Engineer: The target is an AbrB family transcriptional regulator from Syntrophoarchaeum, possibly just one domain of it. Its sequence is MIEINRVITKKILEGGKITIPKDIIVRFNIKPNDKLKCETKGHTFIKPVIANNRITIPIEIREILKLKKGDRTDITIISKIEDFDVNLAGLMRSEKKGRKKNKQL

The starting binder is a nanobody with the sequence EVQLVESGGGLVQAGGSLGLSCSASGLTDGSLLMGWYRQAPGKQREFVARIGWNDRTEYADTVKGRFTISRDNAKNTVYLQMNSLKPEDTAVYYCSSLSYTLREYWGQGTLVTVSS

Modelled complex:
Amino acid sequence: MIEINRVITKKILEGGKITIPKDIIVRFNIKPNDKLKCETKGHTFIKPVIANNRITIPIEIREILKLKKGDRTDITIISKIEDFDVNLAGLMRSEKKGRKKNKQL
Amino acid sequence: EVQLVESGGGLVQAGGSLGLSCSASGLTDGSLLMGWYRQAPGKQREFVARIGWNDRTEYADTVKGRFTISRDNAKNTVYLQMNSLKPEDTAVYYCSSLSYTLREYWGQGTLVTVSS
């Protein structure tokens, strides 16, 4: 896992996609299919980098936040995830003990 | 509403094979990880296998070489092919999923009984 911790403000494109700034791509050596842990307005997600240095905000988050194409939103790029950094049972136990669901970790 | 439904459990003789499947519904974004866990009577639930976004797989040592996990992303379905089954593989097998929003979901389980 490589920490990034950068806040960006981006316009939401068709399909819920946002473009990751080139300076972040270069600085952190982000490549296609790398997984990024991100957060927007208290909702955390992990998604792969796809074509044109883009990442997709999950449909579930976009529906909750009422985000649509053309909206601008703040995204925190938290880290680059490598291998199986996330464990199903471990993650659930950690969230249960340490955080409420609608809060940033 | 997210639902995980396991199928394929049953009774099989030692040395035999059995295929399990798990269909996930309500995951509009799909799953980051899907996996299988099992729980034998009187024992703690234990990890069996998981498969991630890039089809990378991980297995418990006790099943390596005998079990194969695979998935069909178009169907949001994960499979567990179990070969060379042993009586100690007898357990309730649970499907699990970690969503892209880091929520964990579990199926109700399917019983696999391996007789000697």

Where does it sit?

Analyst: The site includes the target's strand residues K35 and T44 to P48, P58 and the helix residues I59 to I61, and a loop from D83 to L91. Numbering is sequential along each chain, with no antibody scheme. Every structure here, and every gain, loss or tie, is a computational estimate rather than a measurement. We compare each mutant with the reference, the best design so far.

Engineer: What does R103E in CDR3 do?

Analyst: It scores below the starting design. The binder's R103 forms a salt bridge with the target's E60, and the mutant has no reliable pose. Glutamate would put like charges together, which probably explains the loss.

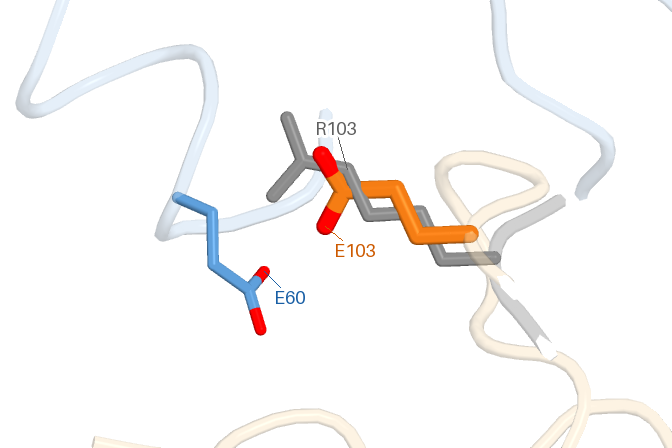
R103E beside the target's E60, with the old side chain gray, the new one orange and target residues blue. Dashes in these pictures mark polar contacts in a single prediction; a bond that most other predictions lack is treated as absent in the text.

Engineer: And T57V in CDR2?

Analyst: The score is about level, so the reference stays. Threonine only grazes the target's F84, and valine makes no lasting contact. The binder's R56 also loses its salt bridge to the target's D83, apparently at little cost.

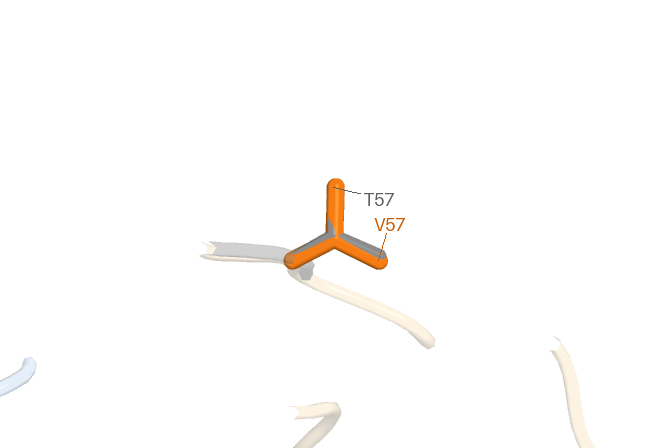
T57V, with the old binder laid onto the new pose and no target residue close enough to draw.

Engineer: What about W53E, R56H and T57V together in CDR2?

Analyst: That mutant is superior by the score and becomes the reference. W53 lies against the target's K35 and P48, while glutamate only brushes them and F84. H56 keeps arginine's contact with the target's F84 but drops D83, and V57 has no steady partner. An acid may suit the neighborhood of K35, though this mutant cannot assign the credit.

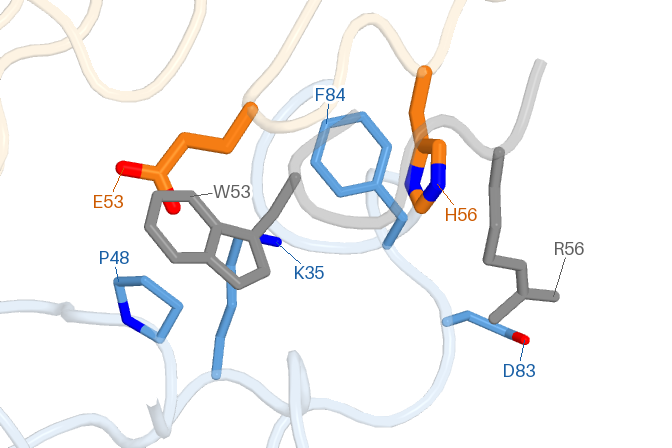
W53E and R56H with the target's K35, P48, D83 and F84.

Engineer: How does T28F in CDR1 fare with H56R and L102G in CDR3?

Analyst: It scores far below the reference, with no dependable pose. In the reference, T28 grazes the target's I59, H56 rests on F84, and L102 on I46. Glycine removes a hydrophobic side chain and loosens the loop, a plausible cause, but any of the mutations could contribute.

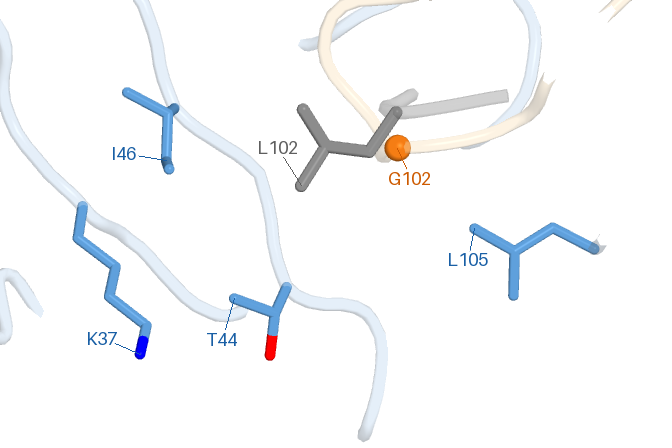
L102G with the target's K37, T44 and I46.

Engineer: And H56R alone?

Analyst: It roughly ties, and we keep histidine. Arginine retains the target's F84 and restores the salt bridge to D83, while the binder's T101 gains contact with the target's E60. That suggests W53E drives the earlier gain, and T28F or L102G the preceding loss.

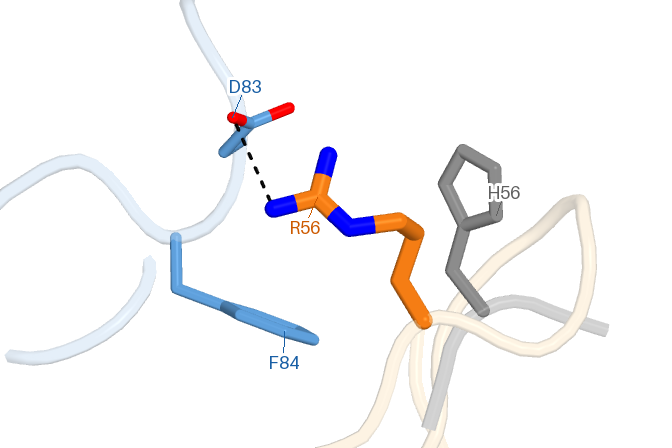
H56R with the target's D83 and F84.

Engineer: What happens with L33Q in CDR1, plus R50N and N54V in CDR2?

Analyst: The combination is inferior by the score. L33 nestles against the target's F84, L88 and M92; glutamine keeps F84 and hydrogen-bonds to the V86 backbone. Binder position 50 moves from the target's A89 to F84, and position 54 from grazing N33 to grazing D83. The pose shifts, and the binder's E104 leaves the target's M92. Lost hydrophobic contact may matter, but no mutation is isolated.

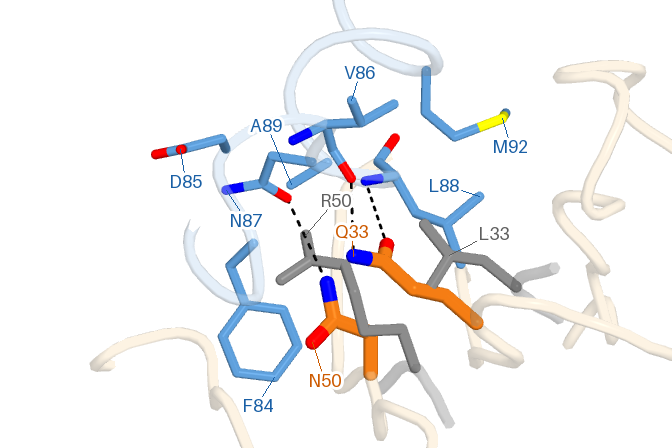
L33Q and R50N with the target's F84, V86, L88, A89 and M92.

Engineer: How about T28I in CDR1?

Analyst: It scores above the reference and is carried forward. Where threonine just reaches the target's I59, isoleucine packs against it, and the pose adjusts. Replacing a hydroxyl with more hydrocarbon probably suits that nonpolar helix residue.

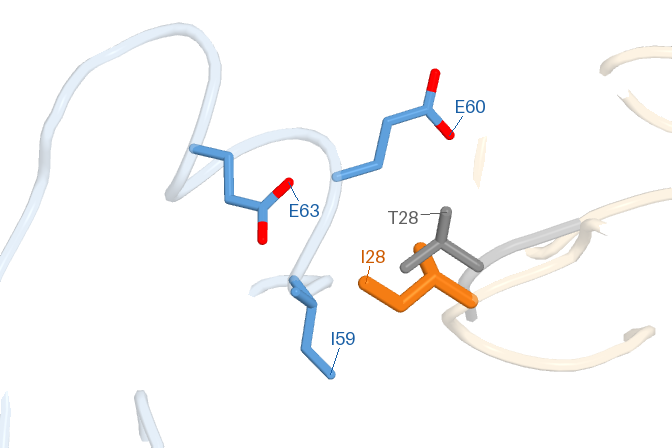
T28I with the target's I59, E60 and E63.

Engineer: Suppose CDR2 takes E53F, N54S and H56R.

Analyst: The mutant is far inferior by the score. E53 contacts the target's K35, and phenylalanine extends that to I81, E82 and D83. S54 hydrogen-bonds to the target's D83, and R56 meets D83 and F84, where their predecessors do little. The pose shifts, adding a salt bridge from the binder's D29 to the target's K47, but the binder's L33, R50 and L98 lose the target's L88, A89 and M92, respectively. Those losses, or removing the acid near K35, may outweigh the additions.

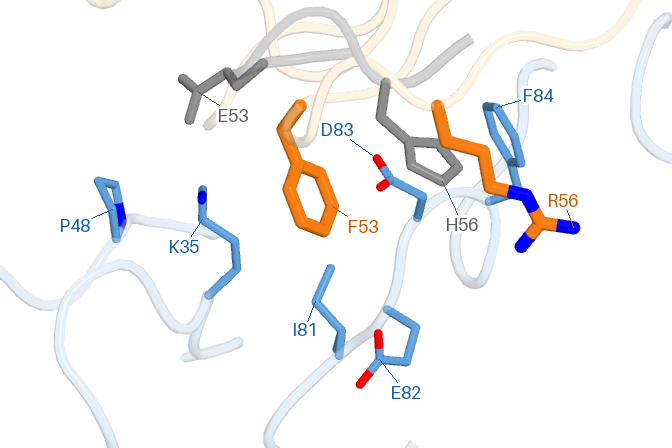
E53F and H56R with the target's K35, P48, D83 and F84.

Engineer: And E53F and H56R with L102G?

Analyst: This scores far below the reference, and no pose is trustworthy. The mutations replace the binder's partners for the target's K35 and I46. Both mutants carrying L102G lack a clear pose, which casts suspicion on glycine without isolating it.

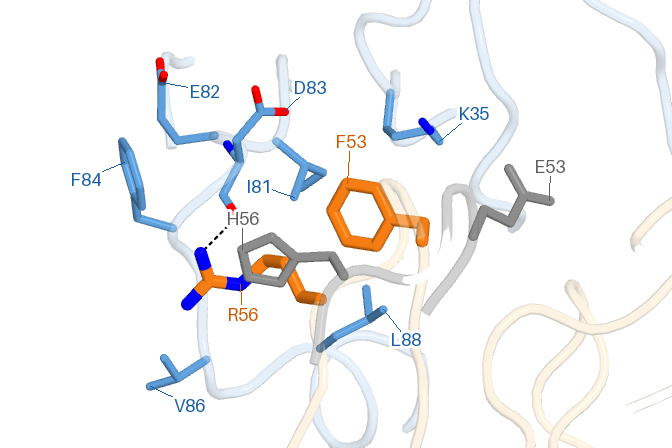
E53F and H56R with the target's K35, D83 and F84.

Engineer: What does Y100W do in CDR3?

Analyst: By the score, it is inferior. Y100 pairs its backbone with the target's I46 and lays its ring on K47. Tryptophan keeps both and adds packing on I46 and P48, but the binder's E53 loses the target's K35. The larger ring may disturb the neighboring fit.

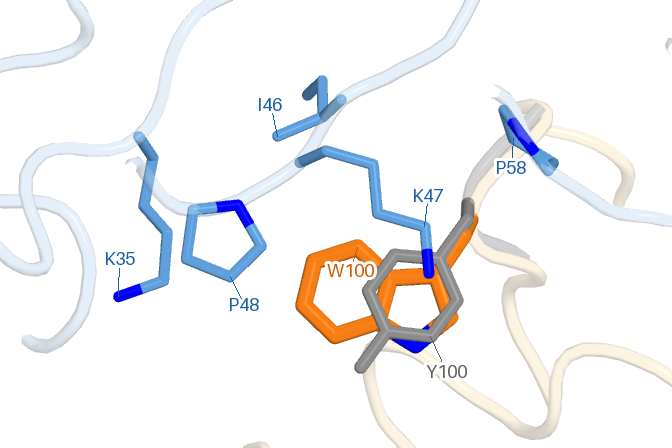
Y100W with the target's K35, I46, K47 and P48.

Engineer: And L32Y in CDR1?

Analyst: That scores above the reference and replaces it. Tyrosine keeps leucine's contacts with the target's K35 and I46 and adds a hydrogen bond to D83. In the shifted pose, the binder's L33, E53 and H56 also engage D83, while contacts with the target's A89, M92 and R93 drop away. A ring tipped with a hydroxyl seems well suited to bridging nonpolar surface and an acid.

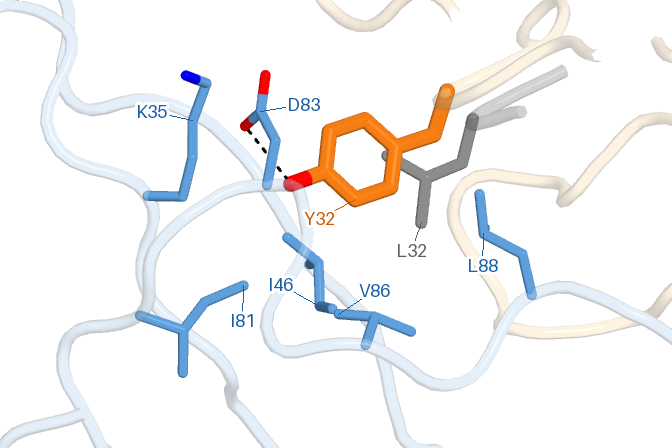
L32Y with the target's K35, I46 and D83.

Engineer: What about L98D in CDR3?

Analyst: It falls far below the reference by the score. Leucine sits against the target's V86 and L88, whereas the aspartate mutant has no convincing pose. Burying a charge against those hydrophobic residues is probably costly.

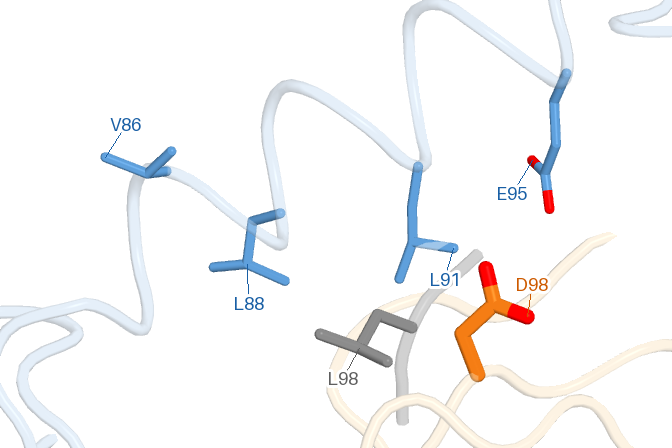
L98D with the target's V86, L88 and L91.

Engineer: How does Y32N compare?

Analyst: It is far inferior by the score and yields no reliable pose. Asparagine can hydrogen-bond, but it is probably too short and polar to cover the target's K35 and I46 while reaching D83, as tyrosine does.

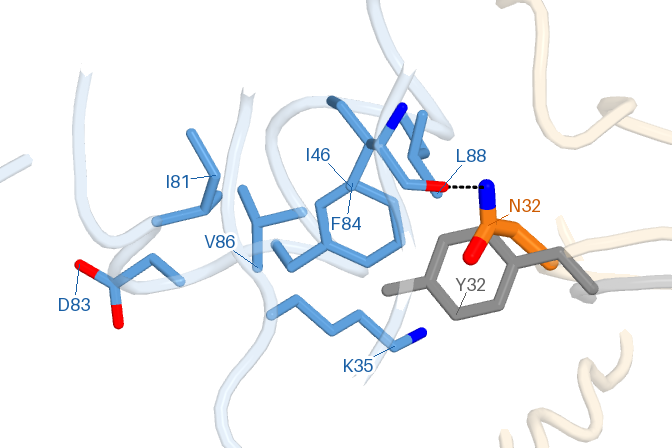
Y32N with the target's K35, I46 and D83.

Engineer: And E53P in CDR2?

Analyst: The mutant scores far below the reference. By now, E53 touches the target's P48, forms a salt bridge with K35 and hydrogen-bonds to D83 through its backbone. Proline only rests on K35. The pose moves, and the binder's Y32 loses its bond to D83. Proline has neither a charge nor a backbone NH, which may explain both lost bonds at 53.

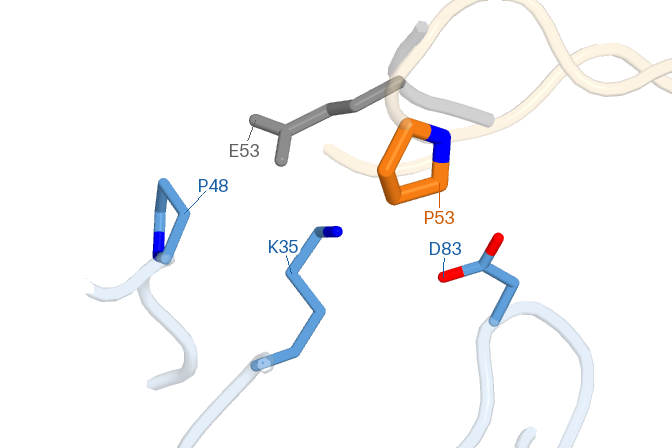
E53P with the target's K35, P48 and D83.

Engineer: Take I28Y, G52K and E104F, one in each CDR.

Analyst: Together they are far inferior by the score. Y28 only skims the target's I59, where isoleucine packs on I59 and E60. Unlike glycine, K52 forms a salt bridge with the target's D83, but the binder's Y32 and L33 lose that residue as the pose shifts. F104 trades glutamate's contacts with the target's L88 and G90 backbone for L91 and E95. Lysine may displace better partners of D83, though blame cannot be assigned.

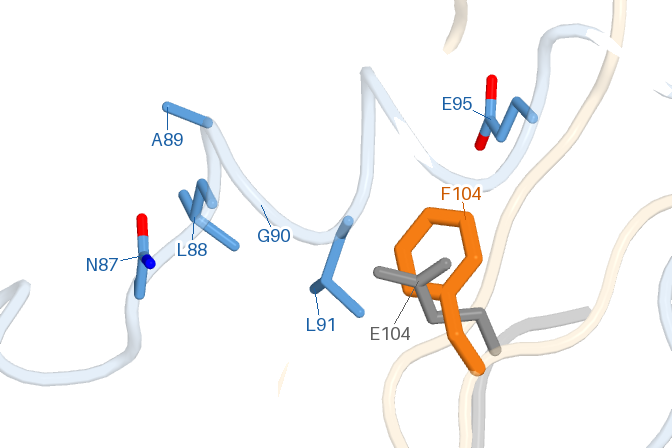
E104F with the target's L88, G90, L91 and E95.

Engineer: What comes of Y100R?

Analyst: It scores far below the reference, without a credible pose. Tyrosine's ring lies along the target's K47, and arginine would bring a like charge there. Repulsion could destabilize the adjacent backbone pairing with the target's I46.

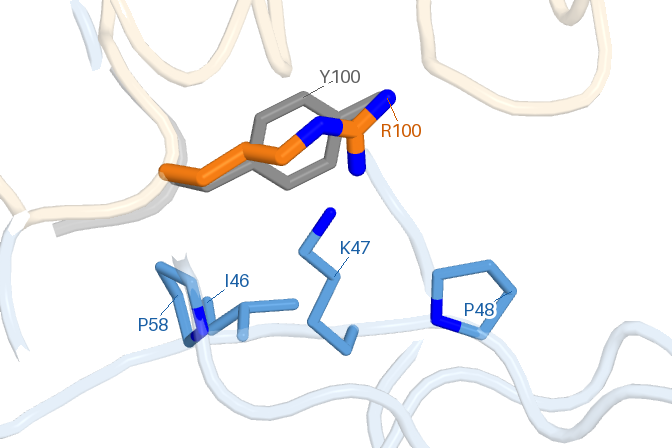
Y100R laid onto the earlier design's pose, with the target's I46, K47 and P48.

Engineer: And L33M, Y100H and E104H together?

Analyst: That mutant is far inferior by the score, and its placement is uncertain. It alters the binder's partners for the target's D83 and L88, for I46 and K47, and for the G90 backbone. Without a firm pose, contacts cannot say which change matters.

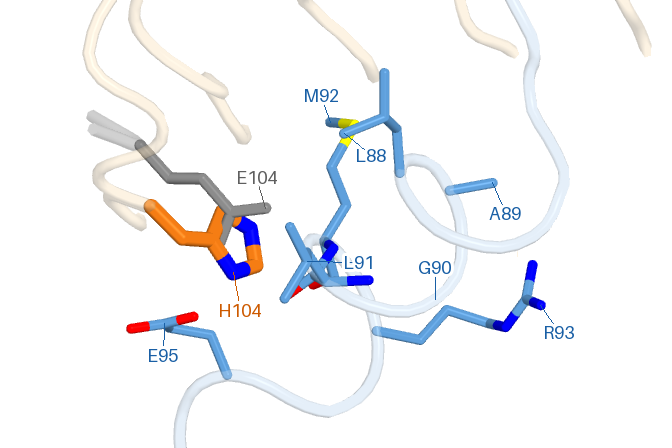
E104H with the target's L88, G90 and L91.

Engineer: How about Y32I?

Analyst: Isoleucine scores far below tyrosine. It keeps the target's I46 but exchanges K35 and D83 for F84 and L88. The pose shifts, the binder's L33 and E53 lose the target's D83, and the binder's R50 loses F84. As with leucine, hydrophobic contact alone seems unable to match tyrosine's reach and hydrogen bond.

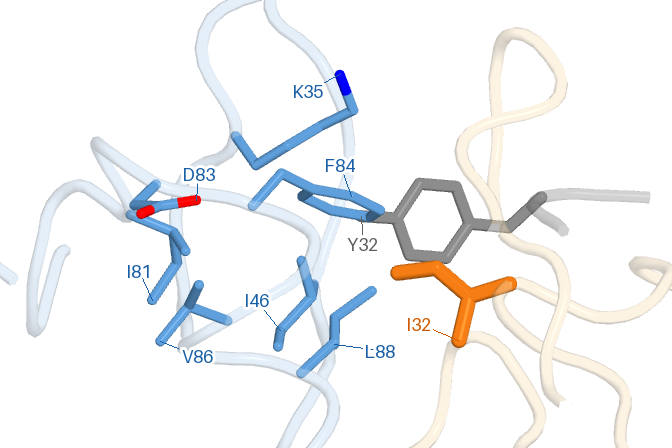
Y32I with the target's K35, I46, D83, F84 and L88.

Engineer: And E53K?

Analyst: By the score, it is far inferior. Glutamate's contacts with the target's K35 and P48 disappear, and lysine merely brushes D83. Repulsion from K35 is a likely reason, consistent with glutamate faring best at this position.

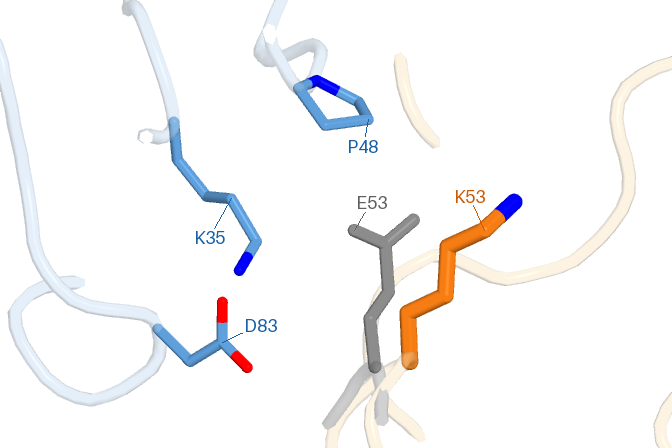
E53K with the target's K35, P48 and D83.

Engineer: Which design comes out best overall?

Analyst: The one carrying T28I, L32Y, W53E, R56H and T57V. It scores far above the start, and its predicted interface is confident. Its sequence is EVQLVESGGGLVQAGGSLGLSCSASGLIDGSYLMGWYRQAPGKQREFVARIGENDHVEYADTVKGRFTISRDNAKNTVYLQMNSLKPEDTAVYYCSSLSYTLREYWGQGTLVTVSS

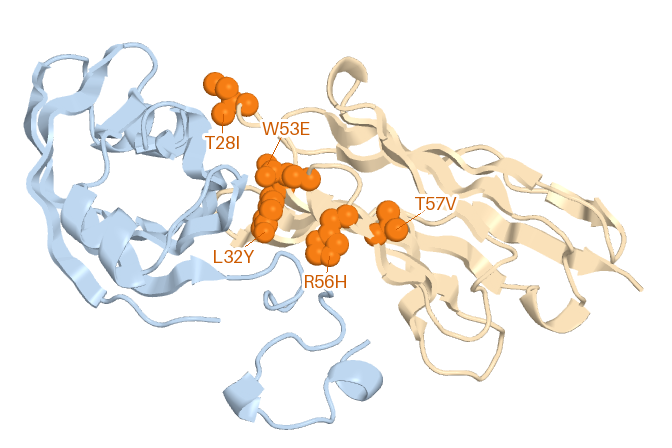
The final complex, with the target pale blue, the binder pale orange and side chains that differ from the start as orange spheres.

Engineer: So what does this target want from a binder?

Analyst: The predictions favor tyrosine at binder position 32, spanning the target's K35, I46 and D83, and glutamate at 53, facing K35. At the target's helix, they favor isoleucine at 28 against I59 and arginine at 103 opposite E60. Along the strand, they favor tyrosine at 100, pairing with the target's I46 and covering K47. Leucine at 98 suits the target's V86 and L88, and leucines at 33 and 102 look worth keeping, though they change only in combinations. Binder positions 56 and 57 appear more tolerant.

The predictions disfavor reversing the charge at 53 or 103, proline at 53, an acid at 98, shorter side chains at 32, and arginine or tryptophan at 100. Extra contacts do not reliably raise the expected binding, especially when they come at the expense of existing ones.